Designing a minibinder for cytochrome C

The target is cytochrome C from Neisseriaceae.

Target sequence: MKPVLFIFAAALSALTACGKTDAPHTPPATASSAAVAEDAPAPAENTVQTLISKDNKIKIVVANGHFSDVSPDAGSLPENVSAEEMTLLQYDGMLGITLYADNLGPAQTDAKTYFANLKNELQSAEGLTDVQVGIATDNRMNYRFSQTTAGGILNENCIAIHETNLYNVCANSNTASQEELASVLKEVSLIKQTD

Starting binder: ERDRERERERERRRRLRKIIEKQMNFEFQKIFLQFKKVIIDGALYRNGGGGEDGEEEREQFRRLQAFYIKQRKKLQKKAKELLEAIDDD

Modelled complex:
């Protein structure tokens, strides 16, 4: 019964292994995408992007996304969050939005209990402002909050998901509004696997 | 000339300020995620009744939260001092 005292140094393998080639295994795309700029340019502003978490559990479809994988170089991950737990970490420099997903492991309680606990922790945390917790469904609860930074306000908007495992899917930004963050999270689904 | 030199100096300070702001924002985001992780862990391990062990667990999560709040405040102070030093130069 150990409090969570997790320590970090786990940054090693996750950093390099996944970056190999992932999505970019569409080299022909570069040749044809260069051509796209001149002939069928219309969709540039309406680029639909599909993002899949490394554990193949979370799918996010973003209507105007230019997200790319955040290389976990030097200190990209928090010390108390392992690369195995953070299964998606993406950044869109045009939107100024970071998008990430966590796999928190198997659910230990039912959804109602977990969401009540999470709501209580969010509402009682001293370091957050503008905390709003949505009405929980059977397996999801939206929540959002802000935190003051040196250059302004960092907003975060999240979907907590209770299935066999617990997940968070979040978008944050120090420039985007909560509404913009919510729009990035409009199409989040689980990739279900029947045993 | 002298007007042109002043304009170049202002441009340099603006670029330096942006670089420092970006670096500070990355550091804030990292502390923010560390703090949030403690909140989430509190929700994962919260014991509704919690005898003596549950109360001690909640207190430990509270101390970790306070630690990261303090780290955030130290970073805010450091960022303010750096930005003020640029503006004074």
């Amino acid at each position: 019964m150990k409090p969570v005292l997790f320590i970090f140094a786990a940054a090693l393998s996750a950093l390099t292994a996944c970056g190999k080639t992932d999505a970019p295994h569409t080299p022909p795309a570069t040749a044809s995408s260069a051509a796209v700029a001149e002939d069928a340019p219309a969709p540039a502003e309406n680029t639909v992007q599909t993002l899949i978490s490394k554990d193949n559990k979370i799918k996010i479809v973003v209507a105007n996304g230019h997200f790319s994988d955040v290389s976990p170089d030097a200190g990209s991950l928090p010390e108390n969050v392992s690369a195995e737990e953070m299964t998606l970490l993406q950044y869109d420099g045009m939107l100024g939005i970071t998008l990430y997903a966590d796999n928190l492991g198997p659910a230990q309680t039912d959804a109602k209990t977990y969401f009540a606990n999470l709501k209580n922790e969010l509402q009682s945390a001293e370091g957050l402002t503008d905390v709003q917790v949505g009405i929980a469904t059977d397996n999801r609860m939206n929540y959002r909050f802000s935190q003051t930074t040196a250059g302004g306000i960092l907003n975060e908007n999240c979907i907590a998901i209770h299935e066999t495992n617990l997940y968070n899917v979040c978008a944050n930004s120090n420039t985007a509004s909560q509404e913009e963050l919510a729009s990035v999270l409009k199409e989040v689904s689980l990739i279900k696997q029947t045993d | 000339e002298r007007d042109r030199e002043r304009e170049r100096e202002r441009e340099r300070r603006r670029r330096l300020r942006k670089i420092i702001e970006k670096q500070m924002n990355f550091e804030f985001q990292k502390i923010f995620l560390q703090f949030k992780k403690v909140i989430i862990d509190g929700a994962l391990y919260r014991n509704g009744g919690g005898g003596e062990d549950g109360e001690e667990e909640r207190e430990q999560f509270r101390r970790l939260q306070a630690f990261y709040i303090k780290q955030r405040k130290k970073l805010q102070k450091k960022a303010k001092e750096l930005l003020e030093a640029i503006d004074d130069d």

All structures and outcomes here come from computer predictions, and none is measured.

Q: Binder R46 rests against target N117 and forms a salt bridge with E121. Would I regret ordering R to K at position 46?

A: Not really; predicted binding is about the same. The pose shifts, but K keeps both contacts, probably because it is also long and positive. The starting binder remains the template, the best design so far.

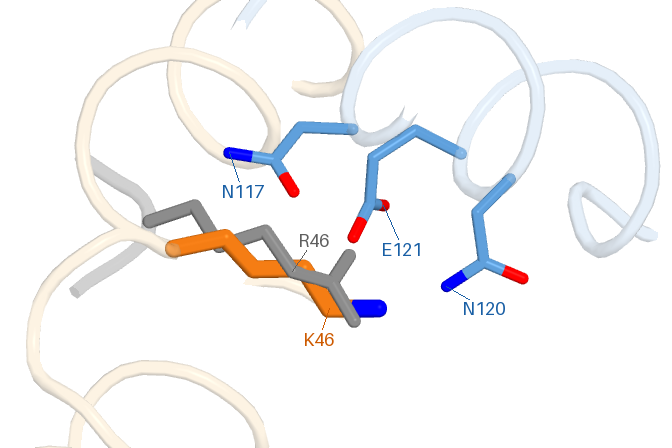
R to K at position 46, with the old side chain gray, the new one orange, and target N117, N120 and E121 blue. Here and below, any dashes link polar atoms that lie close in one sampled model; the text follows the consensus of the predictions, so the two can differ.

Q: Binder L33 touches target P78 and Y100, while binder K36 hydrogen-bonds to target Y100 and Y143 and pairs with E156. Do L to F at position 33 and K to E at position 36 make a stronger partner?

A: No, a far weaker one is predicted, with no reliable pose. Charge repulsion from target E156 is plausible, though the bulkier F may contribute.

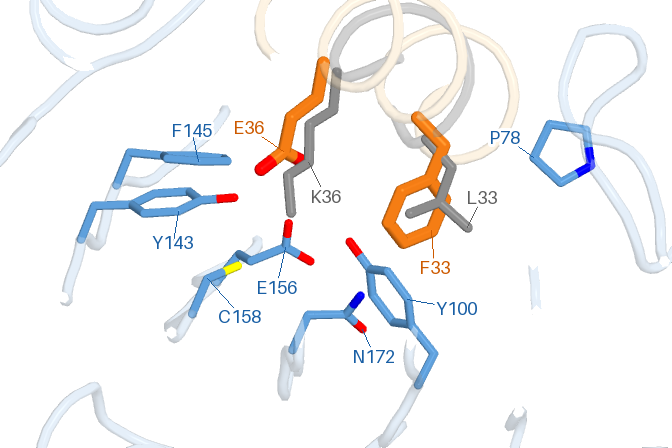
L to F at position 33 and K to E at position 36, overlaid on the template's pose near target P78, Y100 and E156.

Q: Binder L44 packs against target Y114. What does L to W at position 44 do to the complex?

A: It greatly weakens predicted binding, leaving the binder's placement uncertain. The large ring probably cannot fit where L sits.

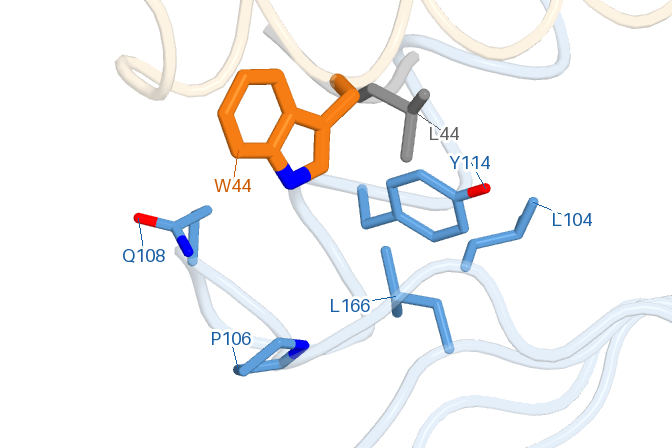
L to W at position 44, near target L104, Y114 and L166.

Q: Binder R46 pairs with target E121, and binder Q65 grazes target E121 and A125. True or false: R to H at position 46 with Q to H at position 65 would outperform the template.

A: False; it is predicted to fall far short. The pose shifts, and although H65 reaches target A125 and E126, H46 holds no lasting contact. The lost salt bridge is a likely cause, but neither mutation is tested alone.

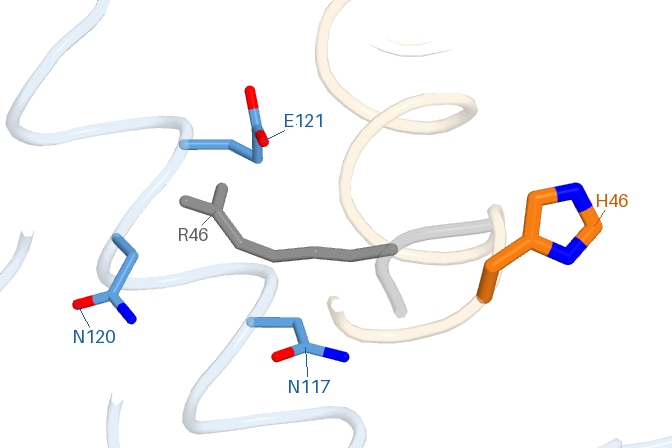
R to H at position 46, near target N117, N120 and E121.

Q: Binder G42 only brushes target E121. Is G to D at position 42 something I'd regret?

A: Probably; modelled binding gets worse. D presses against target E121, and the neighboring negative charges presumably repel.

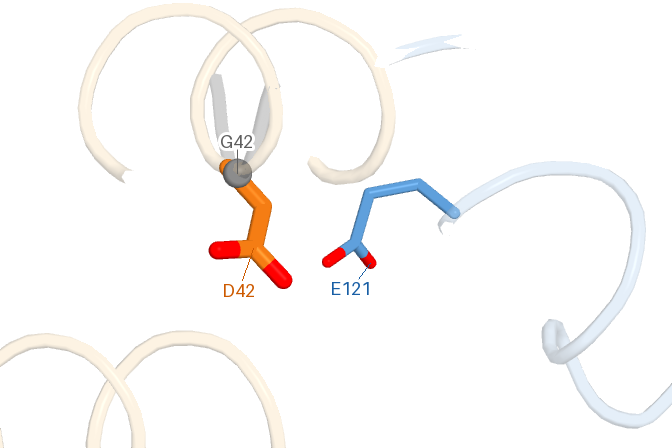
G to D at position 42, beside target E121.

Q: Binder F28 lies against target loop residues T149 and A150. Could you check whether F to S at position 28 gives a stronger partner?

A: Yes, a stronger one is predicted, and it becomes the template. S only skims the loop, but the pose shifts and binder R72 and Q76 gain hydrogen bonds to the backbone of target T148 and T149, while some other contacts go. Removing the ring may let the loop settle against the binder's second helix.

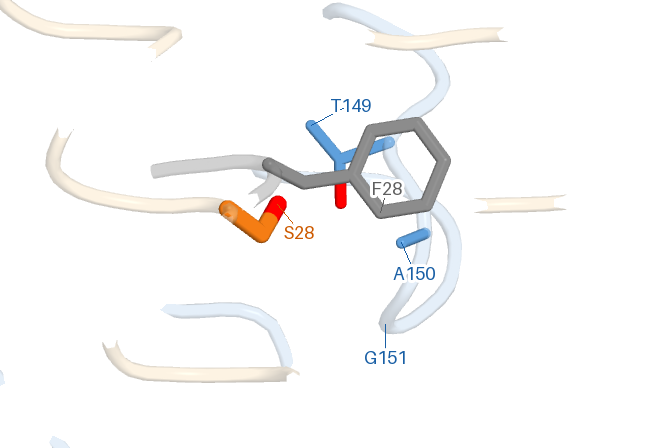
F to S at position 28, near target T149, A150 and G151.

Q: Binder K36 sits against target Y100, Y143, F145 and E156. How does K to G at position 36 affect the complex?

A: The modelled complex is far weaker, with no dependable pose. G removes the salt bridge, hydrogen bonds and aromatic packing, which likely anchor the binder, and may also loosen the helix.

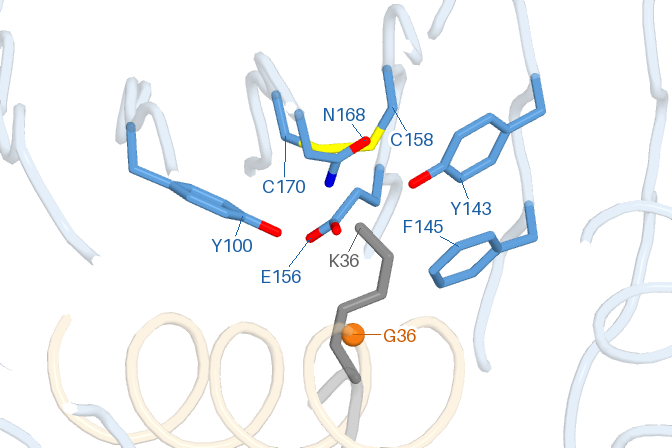
K to G at position 36, near target Y100, Y143, F145 and E156.

Q: Binder K30 hydrogen-bonds to the backbone of target G75. True or false: K to W at position 30 would beat the template.

A: False; it is expected to bind less well. W reaches target F6, L77 and P78, but this packing apparently cannot repay the loss of the hydrogen bond and of binder F26's contact with target S76.

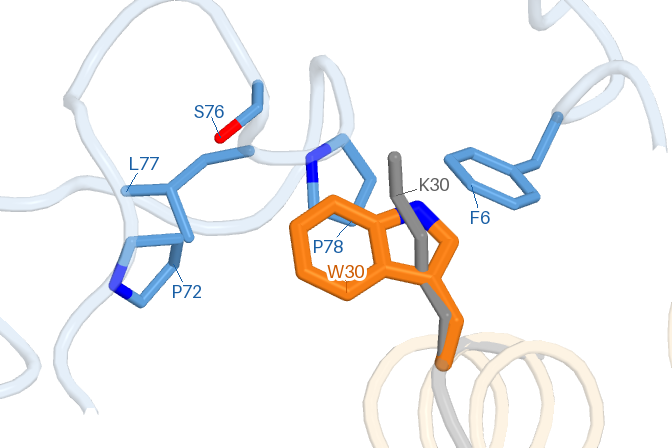
K to W at position 30, near target F6, L77 and P78, with the old binder overlaid on the new pose.

Q: Binder Q34 leans on target P78 and N80, and its backbone hydrogen-bonds to N80. Would I regret Q to V at position 34?

A: Probably; predicted binding drops sharply, and no convincing pose emerges. V branches close to the backbone, which may strain the helix or crowd the target loop.

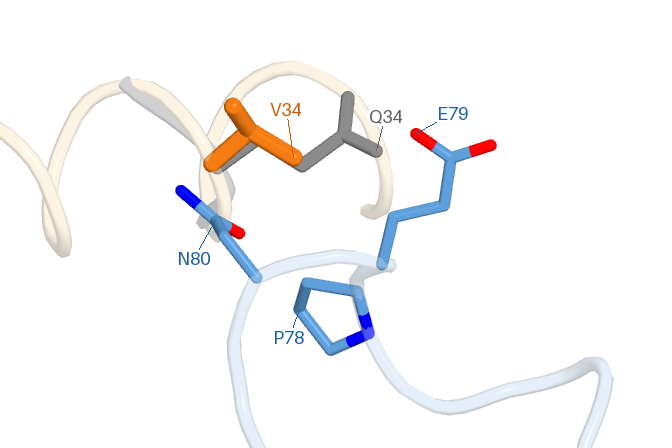
Q to V at position 34, overlaid on the template's pose near target P78, E79 and N80.

Q: Binder V38 and Y68 both graze target N80. Do V to L at position 38 and Y to S at position 68 give the target a stronger partner?

A: No, a weaker one in the prediction. L38 still grazes N80, S68 has no stable contact, and the shifted pose loses binder Q29's hydrogen bond to target N172. That loss may matter, but neither mutation can be singled out.

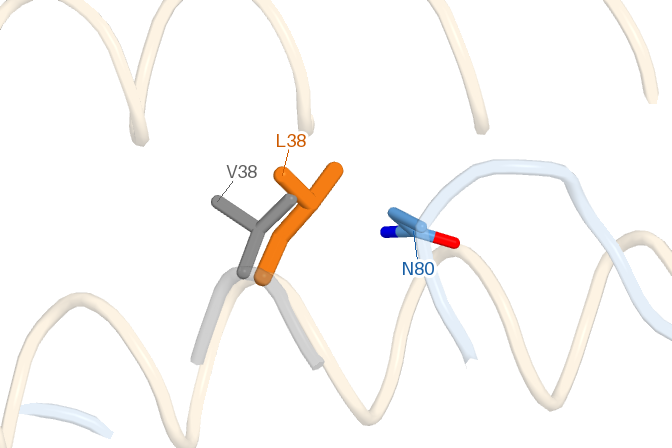
V to L at position 38, beside target N80.

Q: In the second helix, binder R72 touches target Q147, T148 and T149, hydrogen-bonding to the T148 backbone, while binder A79 has no regular contact. What do R to L at position 72 and A to Y at position 79 do to the complex?

A: They strengthen predicted binding, and both join the template. L72 only skims the target and Y79 makes no lasting contact. However, binder M24 now packs against target A150 and G151, and binder S28 hydrogen-bonds to the A150 backbone. The benefit may be indirect, and the credit belongs to the pair.

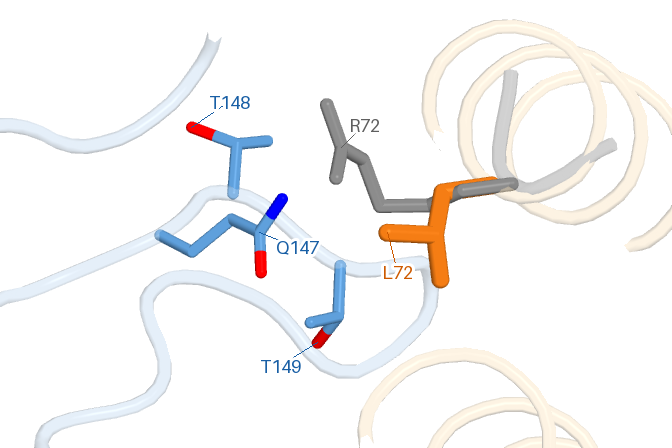
R to L at position 72, near target Q147, T148 and T149, with the old binder overlaid on the new pose.

Q: Binder L16 has no settled contact, and binder L64 touches target L5. True or false: L to N at position 16 with L to M at position 64 would outperform the template.

A: False; the prediction is roughly a tie, so the template stays. The pose shifts and neither new residue holds on to the target, suggesting that the L5 contact matters little.

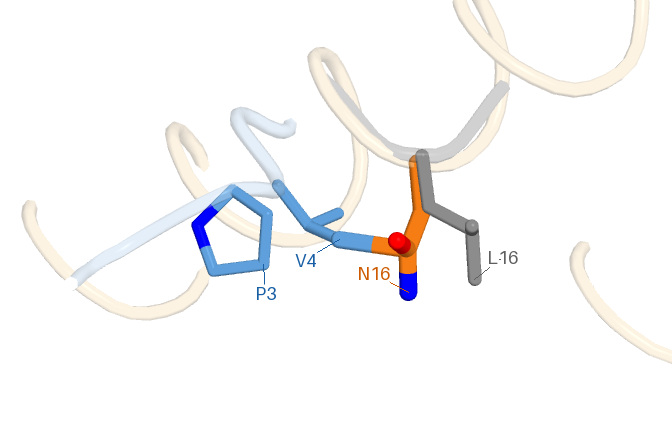
L to N at position 16, with target P3 and V4, and the old binder overlaid on the new pose.

Q: Binder F26 rests on target S76. Is F to R at position 26 an order I'd regret?

A: Not really; computed binding hardly changes, and the template keeps F. R makes no persistent contact, so this packing seems dispensable.

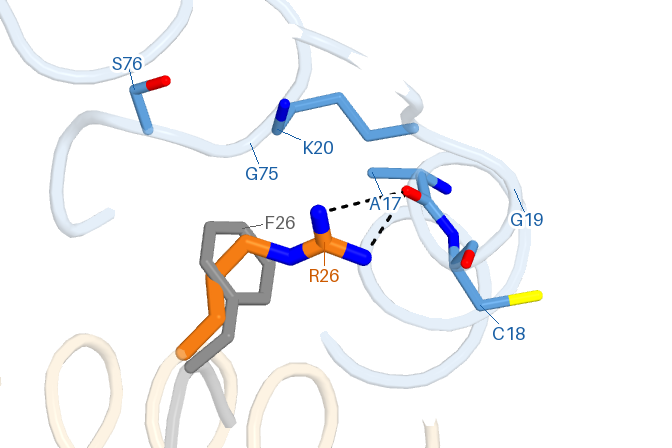
F to R at position 26, near target G75 and S76.

Q: Binder Q29 hydrogen-bonds to target strand residues T98 and N172. Could you check whether Y in its place, Q to Y at position 29, makes a stronger partner?

A: No, it makes a weaker one in the model. Y only brushes target L89 and T98, the pose shifts, and binder L33 loses target Y100. The ring probably cannot reproduce the amide's hydrogen bonds.

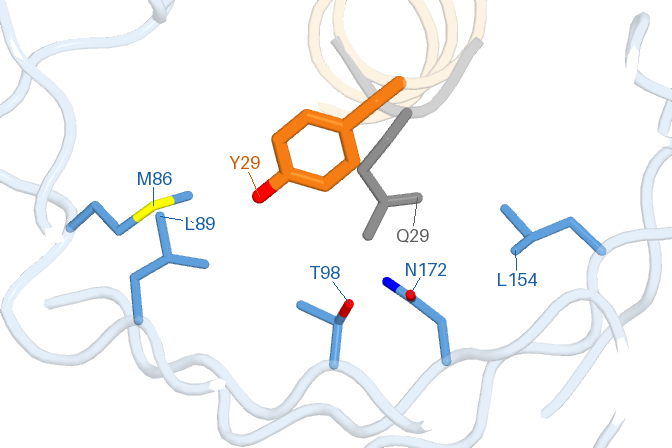
Q to Y at position 29, near target L89, T98 and N172.

Q: Binder Q34 lies against target P78 and N80. What does Q to A at position 34 do to the complex?

A: Nothing notable is predicted, and the template stands. A keeps the backbone hydrogen bond to target N80, and new contacts include a hydrogen bond from binder Y68 to target E79. The trouble with V therefore seems to be its shape rather than the loss of Q.

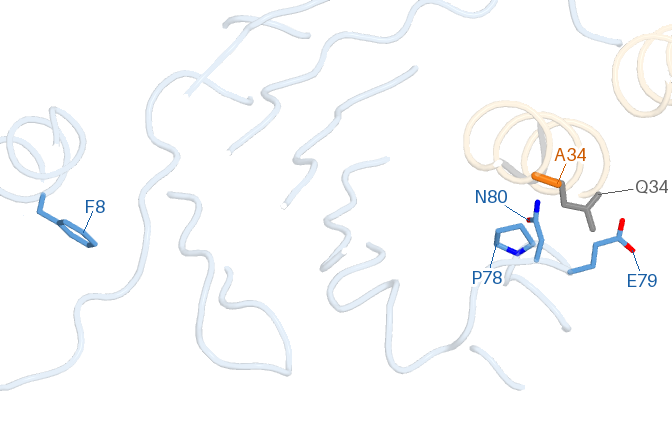
Q to A at position 34, near target P78, E79 and N80.

Q: Binder K36 engages target Y100, Y143, F145 and E156, and binder L64 touches target L5. True or false: K to Q at position 36 with L to N at position 64 would beat the template.

A: False; far weaker binding is predicted. Q36 keeps only the hydrogen bond to target Y143, and N64 has no stable contact. Since losing the L5 contact is tolerated in an earlier design, the missing K is the likelier cause, though this pair cannot prove it.

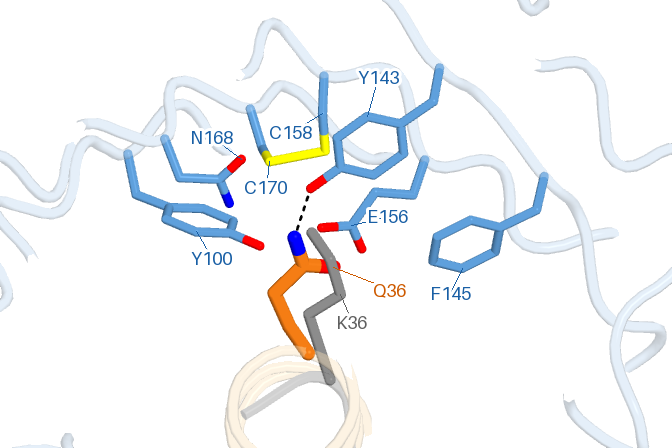
K to Q at position 36, near target Y100, Y143, F145 and E156.

The best design carries F to S at position 28, R to L at position 72 and A to Y at position 79. It is predicted to bind far better than the start, with a confidently modelled interface.

Final binder: ERDRERERERERRRRLRKIIEKQMNFESQKIFLQFKKVIIDGALYRNGGGGEDGEEEREQFRRLQAFYIKQLKKLQKKYKELLEAIDDD

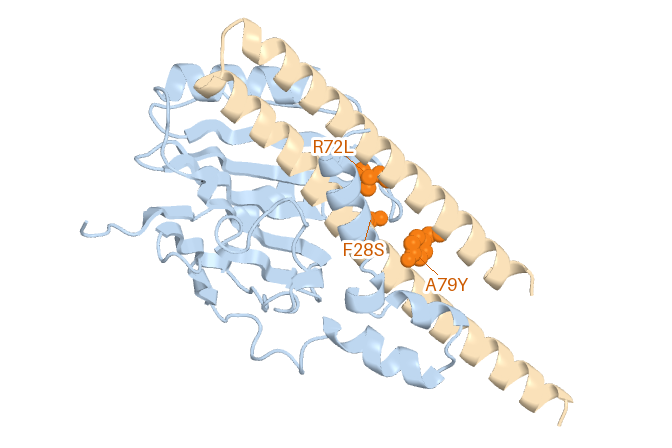
The final complex, with the target pale blue, the binder pale orange and the mutated side chains as orange spheres.

The predictions favor a binder whose first helix carries most of the interface. They want a long, positive side chain at position 36, reaching target E156 among aromatic residues, R or K at 46 for target E121, and a hydrogen-bonding Q at 29. K is preferred to W at 30, and L to W at 44. Binder F32, L33, F35, I39 and I40 supply hydrophobic packing, though none is tested alone.

Near the target's T149 to G151 loop, the predictions favor a small S at binder position 28, and L72 together with Y79. They disfavor losing K36, placing a negative charge at 42 beside target E121, and using a branched V at 34, where either Q or A fits.